Designing a nanobody against the Fic protein

A cysteine on an exposed helix marks this site on Fic (filamentation induced by cAMP), a protein from Pseudomonadota. Around it lie charged side chains and a patch of tyrosine, leucine and proline.

Target sequence: MLYMLDAVEKTAAEGITTIQDINSLLLDYKHCIRAKHKFYSQDLINNLFSYPYTKIEFVQHDLKVSRLTATRYLDVLAEDGLLVKRKFGRSNHYINEPLFRILTGEPPPTGE

Starting nanobody: QVQLQESGGGLEQPGGSLRLSCATSGVISRILIMGWYRQAPGKQRELVATFISRPYPTYADFVEGRFTISRDNAKNTVYLQMNGLRPEDTAVYYCHAMLREGEGDRADEYWGQGTQVTVSS

A model of the two together, with the target as the first chain:
């Protein structure tokens, strides 16, 4: 009985810590992007935190911008160090590396 | 008022090592980003290595495992250990941070004055 209760408490505490870490990271990204770029929007933040990676097509769809504009936004964020640009197969992925590490406990895969 | 001060640059031979440090002064409530950029003559400033909100660093591809960024959280100081130096690493290295100072709720960007690293035979 005490065994099981201790395990449940530990698992719940770990889940709460993960959520807190994601929220803290999201706020840091929001503050950094808003301070540096006029293209900041809540839709952009939501896109960057929906999955631990994003793509030009996702940003085009979510922000309703051209491919050229989406590419510019993502390349600028990669130059800032907020995203890591990696090629997987035929397409570039822009990885939110801190988010990937929070969710999986491991570094993101290196592309080719 | 927050200020960043780099040190540790200098002249080295190919294959040599240097350790850069960046000390932060002022009242800081939270460091959001802290790391290193470099700028070679005639080139744009480019990211070298950075911490983003978390303990795990991000490195530019050209680093190729040769440089290691580390931090001392008690001193709000970051270090860049540069091993296997190459002539193309010749640049001014800038400490960079985005942080909230004092009681402010807005992040601001800060740059150091730069430290010269020169790699030549």

Residues are numbered sequentially along each chain, not by an antibody scheme, and the target's cysteine is C32. Nothing here is measured: the structures and the effects on binding are a prediction model's estimates, presumably sensible ones. Each candidate is made from the best design so far, called the baseline, and compared with it.

Q: The binder's I52, in CDR2, rests against target Y29, G81, L82 and P98, while its E109, in CDR3, forms a salt bridge with target K36. What do I52E and E109Q do together?

A: The predicted effect is strongly negative, and no reliable bound arrangement emerges. Putting a charge in a largely nonpolar patch and removing a salt bridge could each be costly, but this candidate cannot separate the two.

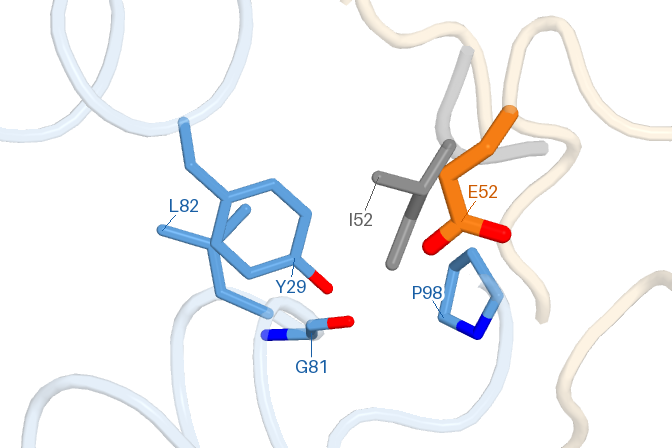
I52E laid onto the earlier design's pose, with the old side chain gray, the new one orange, and target Y29, G81, L82 and P98 blue. In every panel, a dashed line is a polar contact in that particular model; only those that persist from model to model count as bonds in the text.

Q: In CDR1, the binder's L32 lies against target D28 and C32. How does L32H fare?

A: It is heavily disfavored by the calculation. The nanobody can no longer be placed with confidence, perhaps because a polar ring replaces leucine's hydrophobic contact with the cysteine.

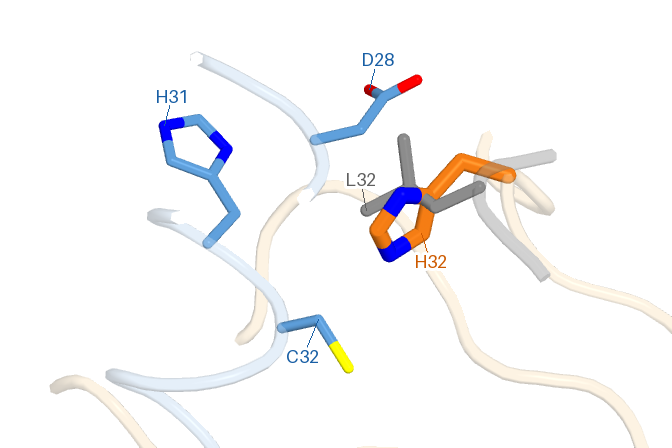
L32H beside target D28, H31 and C32.

Q: What if L32H comes with M98I, which replaces a CDR3 methionine touching target C32 and K36?

A: The pair is predicted to boost binding, and both mutations enter the baseline. Binder H32 hydrogen-bonds to target D28 and leans on target H31, while I98 keeps the methionine's partners. Elsewhere, binder Y37 loses its hydrogen bond to the backbone of target E79, and binder I52 leaves target G81. Since L32H alone does poorly, M98I is what makes it workable, possibly because the stiffer isoleucine steadies the packing around the cysteine. M98I alone is untested.

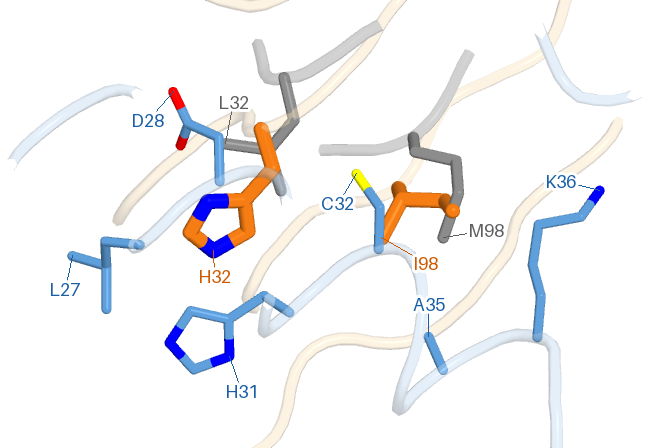
L32H and M98I with target D28, H31, C32 and K36.

Q: The small A107 in CDR3 touches target H31. What comes of A107L?

A: This candidate is far inferior by the score. Leucine meets the same histidine, so the contacts do not explain the drop. There may simply be too little room for it.

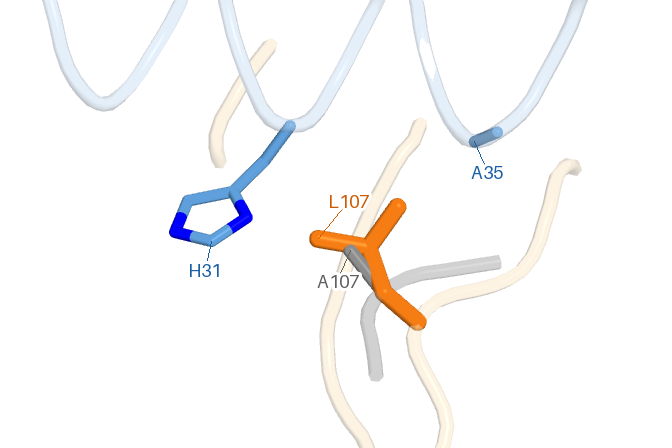
A107L near target H31 and A35.

Q: Binder H32 hydrogen-bonds to target D28 and touches target H31. What does H32E change?

A: It is predicted to diminish binding. Glutamate still fits against target D28, H31 and C32, but the hydrogen bond is gone and two negative charges now sit close together. Their repulsion is the likely cost.

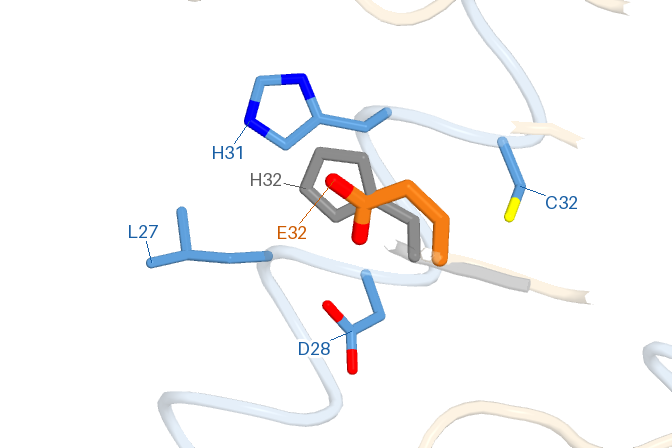
H32E among target L27, D28, H31 and C32.

Q: Next along CDR1, I33 contacts target C32. Does I33L matter?

A: The predicted effect is positive, and L33 is carried forward. Leucine keeps the cysteine contact, and binder T58 now reaches target G81. Moving the side chain's branch point outward may let the surfaces settle together more comfortably.

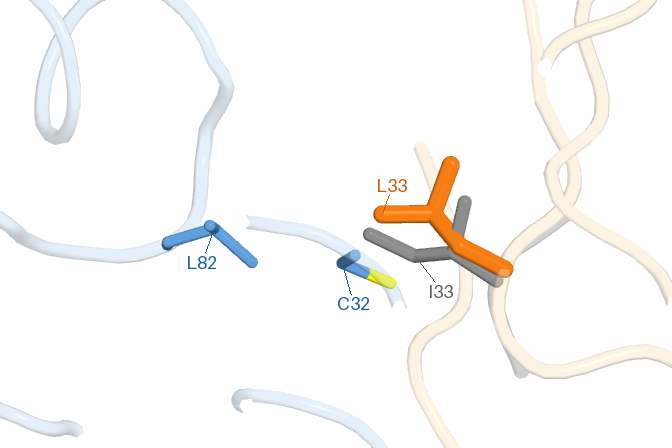
I33L with target C32 and L82.

Q: The binder's I52 now sits against target Y29 and L82. How does I52M compare?

A: The mutation is predicted to be neutral, so the baseline stands. Methionine keeps both partners and adds target D28. Binder H32, S53 and R54 pick up contacts with target L27, D28 and D21 respectively, while binder T58 loses target G81. The patch seems to accept another sizeable hydrophobic residue, but extra contacts do not ensure a gain.

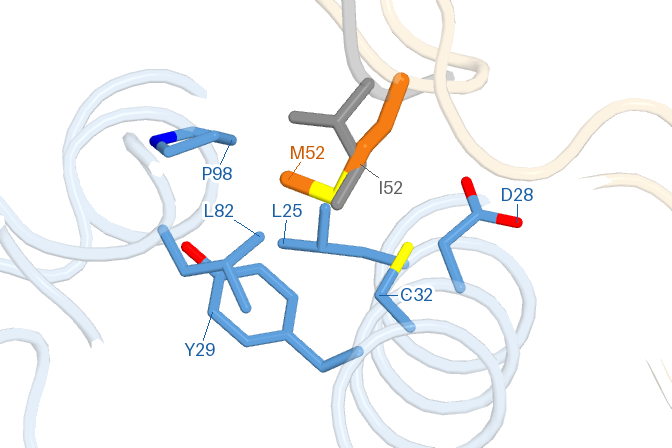
I52M with target D28, Y29, L82 and P98.

Q: And L33M, where the binder's leucine meets target C32?

A: The calculation has no real preference, and leucine stays. Methionine touches the same cysteine, apparently supplying an equivalent nonpolar surface.

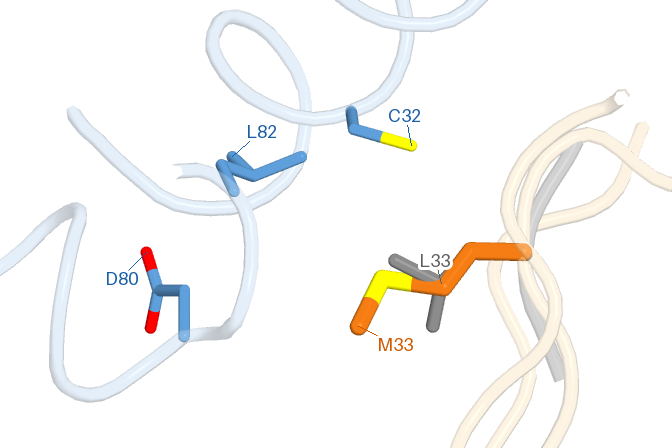
L33M near target C32, D80 and L82.

Q: S53 in CDR2 hydrogen-bonds to target D28, and binder I98 presses on target C32 and K36. What follows from S53G with I98T?

A: Together they are predicted to be highly deleterious, leaving no dependable model of the complex. Glycine removes a hydroxyl and loosens the loop, while threonine brings a polar group into a nonpolar contact. From this pair alone, either could be responsible.

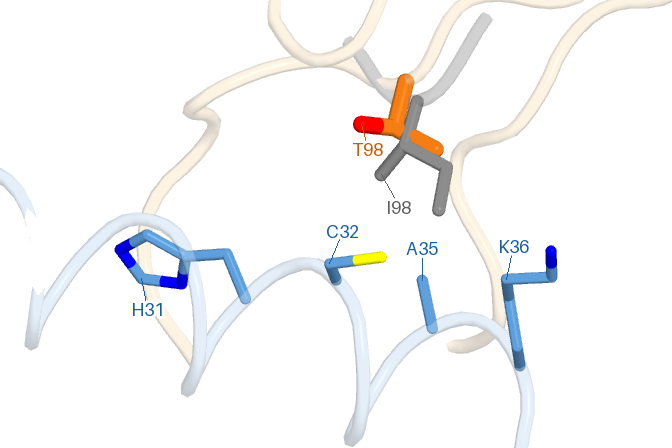
I98T with target H31, C32, A35 and K36.

Q: P55 in CDR2 has no consistent contact with the target. What does P55K do?

A: It is favored by the calculation and joins the baseline. The lysine forms a salt bridge with target D21. Binder Y56 also shifts from target R101 to L25 and P98, and binder I52 regains target P98. The charge pair probably helps, and removing proline's backbone constraint may let the loop fit the hydrophobic patch more closely.

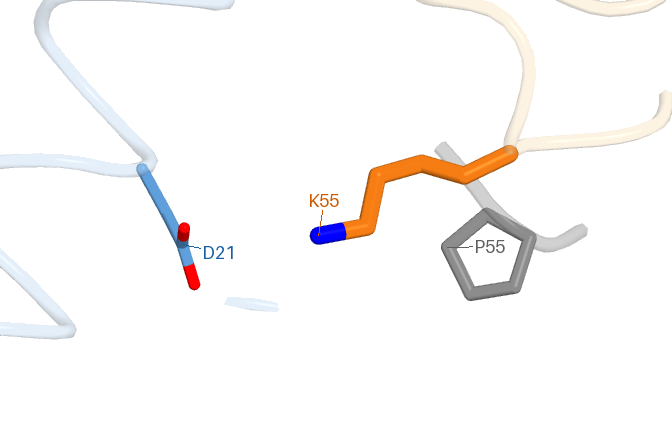
P55K and target D21.

Q: R106 in CDR3 also lacks a regular partner on the target. What about R106Y?

A: The predicted effect is negligible, and arginine is retained. Tyrosine only grazes target R34, which suggests a position at the margin of the interface.

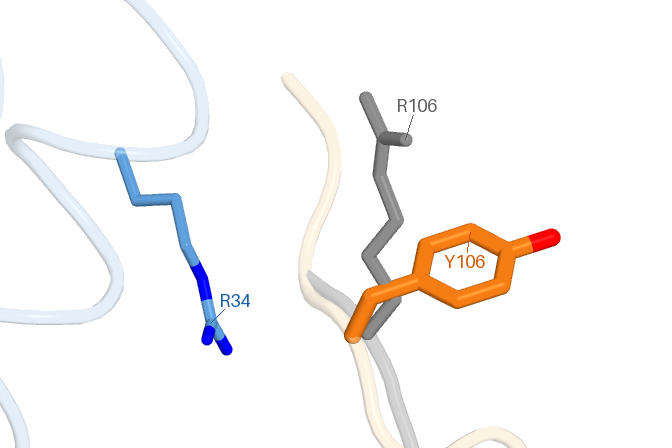
R106Y and target R34.

Q: What happens with S53G alone, at the binder serine that hydrogen-bonds to target D28?

A: By the score it is level with the baseline, which keeps serine. Glycine makes only faint contact with D28, so that hydrogen bond appears dispensable. This points to I98T as the trouble in the earlier pair, although the baseline has since acquired K55.

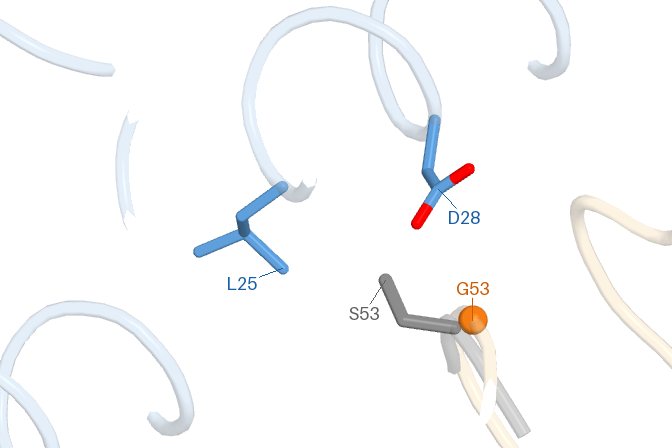
S53G near target L25 and D28.

Q: H96, at the base of CDR3, just brushes target K36. How is H96W received?

A: It is predicted to diminish binding sharply. Tryptophan lies against target K36 and D80, and binder Y37 recovers its bond to the backbone of target E79. However, binder R30 loses its hydrogen bond to target S24, and binder I52 and T58 part from target P98 and G81. The bulky ring may tilt the nanobody away from its other footholds.

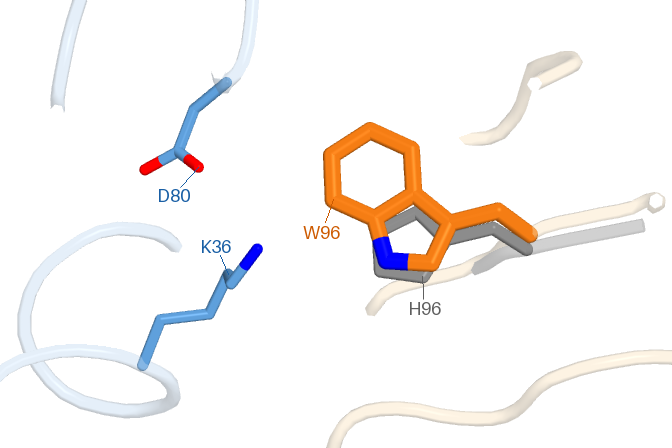
H96W with target K36 and D80.

Q: R100 in CDR3 now makes only glancing contact with target H31. What is the effect of R100Y?

A: The candidate is disfavored by the calculation. Tyrosine engages target L27, D28 and H31, hydrogen-bonding to both the side chain and backbone of D28, and nearby CDR3 residues gain contacts too. But binder R30 loses its salt bridge to target D28 and its hydrogen bond to target S24, and binder H32 slips off target H31. The tyrosine seems to displace interactions worth more than its own.

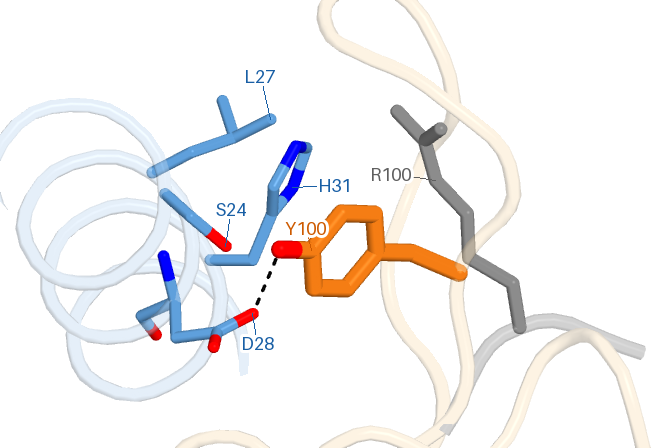
R100Y among target S24, L27, D28 and H31.

Q: Binder I98 contacts target C32 and K36. What does shortening it with I98V do?

A: Predicted binding is essentially unchanged, and isoleucine remains. Valine reaches both partners. Because valine and threonine are nearly the same shape, polarity is a likelier problem than size for the earlier I98T.

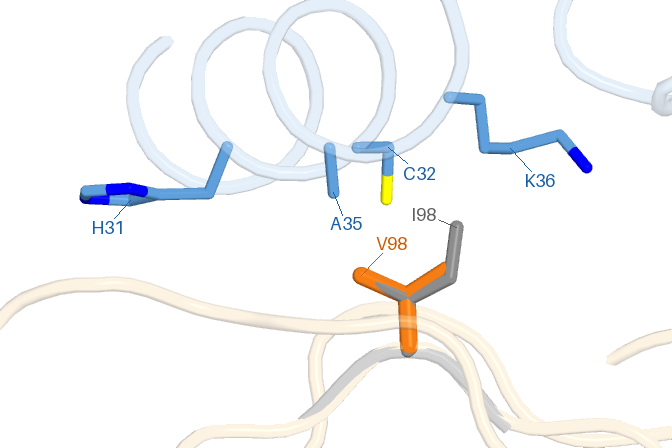
I98V with target H31, C32, A35 and K36.

Q: Binder I52 nestles among target Y29, L82 and P98. What results from I52G?

A: The predicted effect is large and negative, with no trustworthy placement of the nanobody. Glycine presumably leaves the hydrophobic patch uncovered and makes CDR2 more flexible. A need for nonpolar bulk here also fits the tolerance of methionine and the poor showing of the pair containing I52E.

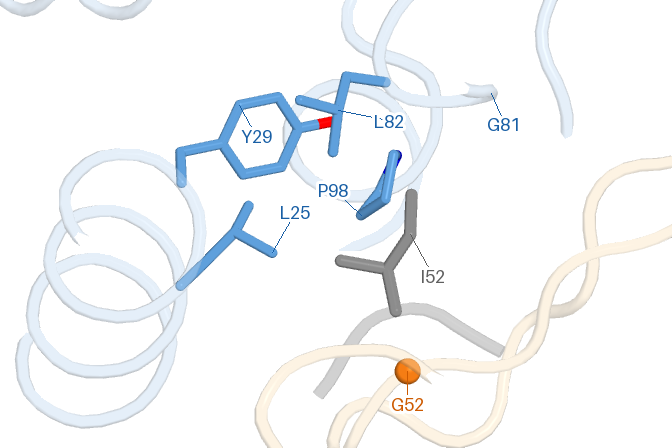
I52G laid onto the earlier design's pose, with target Y29, L82 and P98.

The best design overall carries L32H, I33L, P55K and M98I. It is far superior to the start by the score, and its interface is predicted with confidence.

Final nanobody: QVQLQESGGGLEQPGGSLRLSCATSGVISRIHLMGWYRQAPGKQRELVATFISRKYPTYADFVEGRFTISRDNAKNTVYLQMNGLRPEDTAVYYCHAILREGEGDRADEYWGQGTQVTVSS

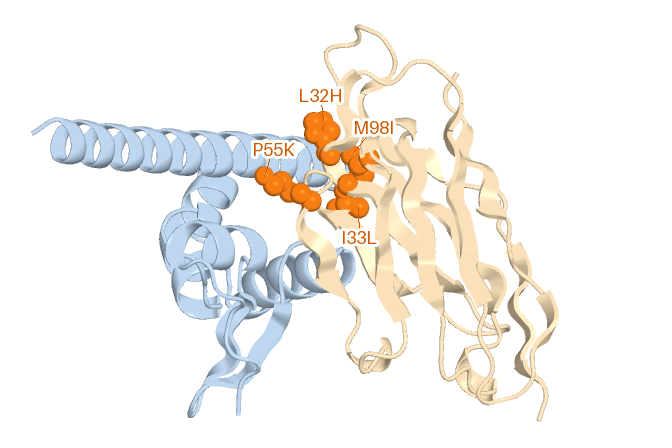
The whole final complex, with the target pale blue, the binder pale orange, and side chains that differ from the start as orange spheres.

Against this target, the predictions favor a hydrophobic core bordered by complementary charges. Target C32 is best covered by nonpolar side chains: leucine or methionine at binder position 33, and isoleucine or valine at 98. The patch of target Y29, L82 and P98 calls for isoleucine or methionine at binder position 52, with binder Y56 alongside.

The target's aspartates suit hydrogen-bond donors and positive charges. Lysine at binder position 55 pairs with target D21, while target D28 takes binder R30 and H32, the histidine being favored only once binder M98 is replaced. Binder D61 and E109 form modelled salt bridges with target R86 and K36, though neither is tested alone. Binder positions 53 and 106 tolerate the single mutations tried.

The predictions argue against an acid at binder position 32, glycine or probably a charge at 52, and probably a polar group at 98. They also disfavor extra bulk at 96 and 107, and tyrosine at 100. A side chain that adds contacts of its own can still lower predicted binding when established ones are lost in the exchange.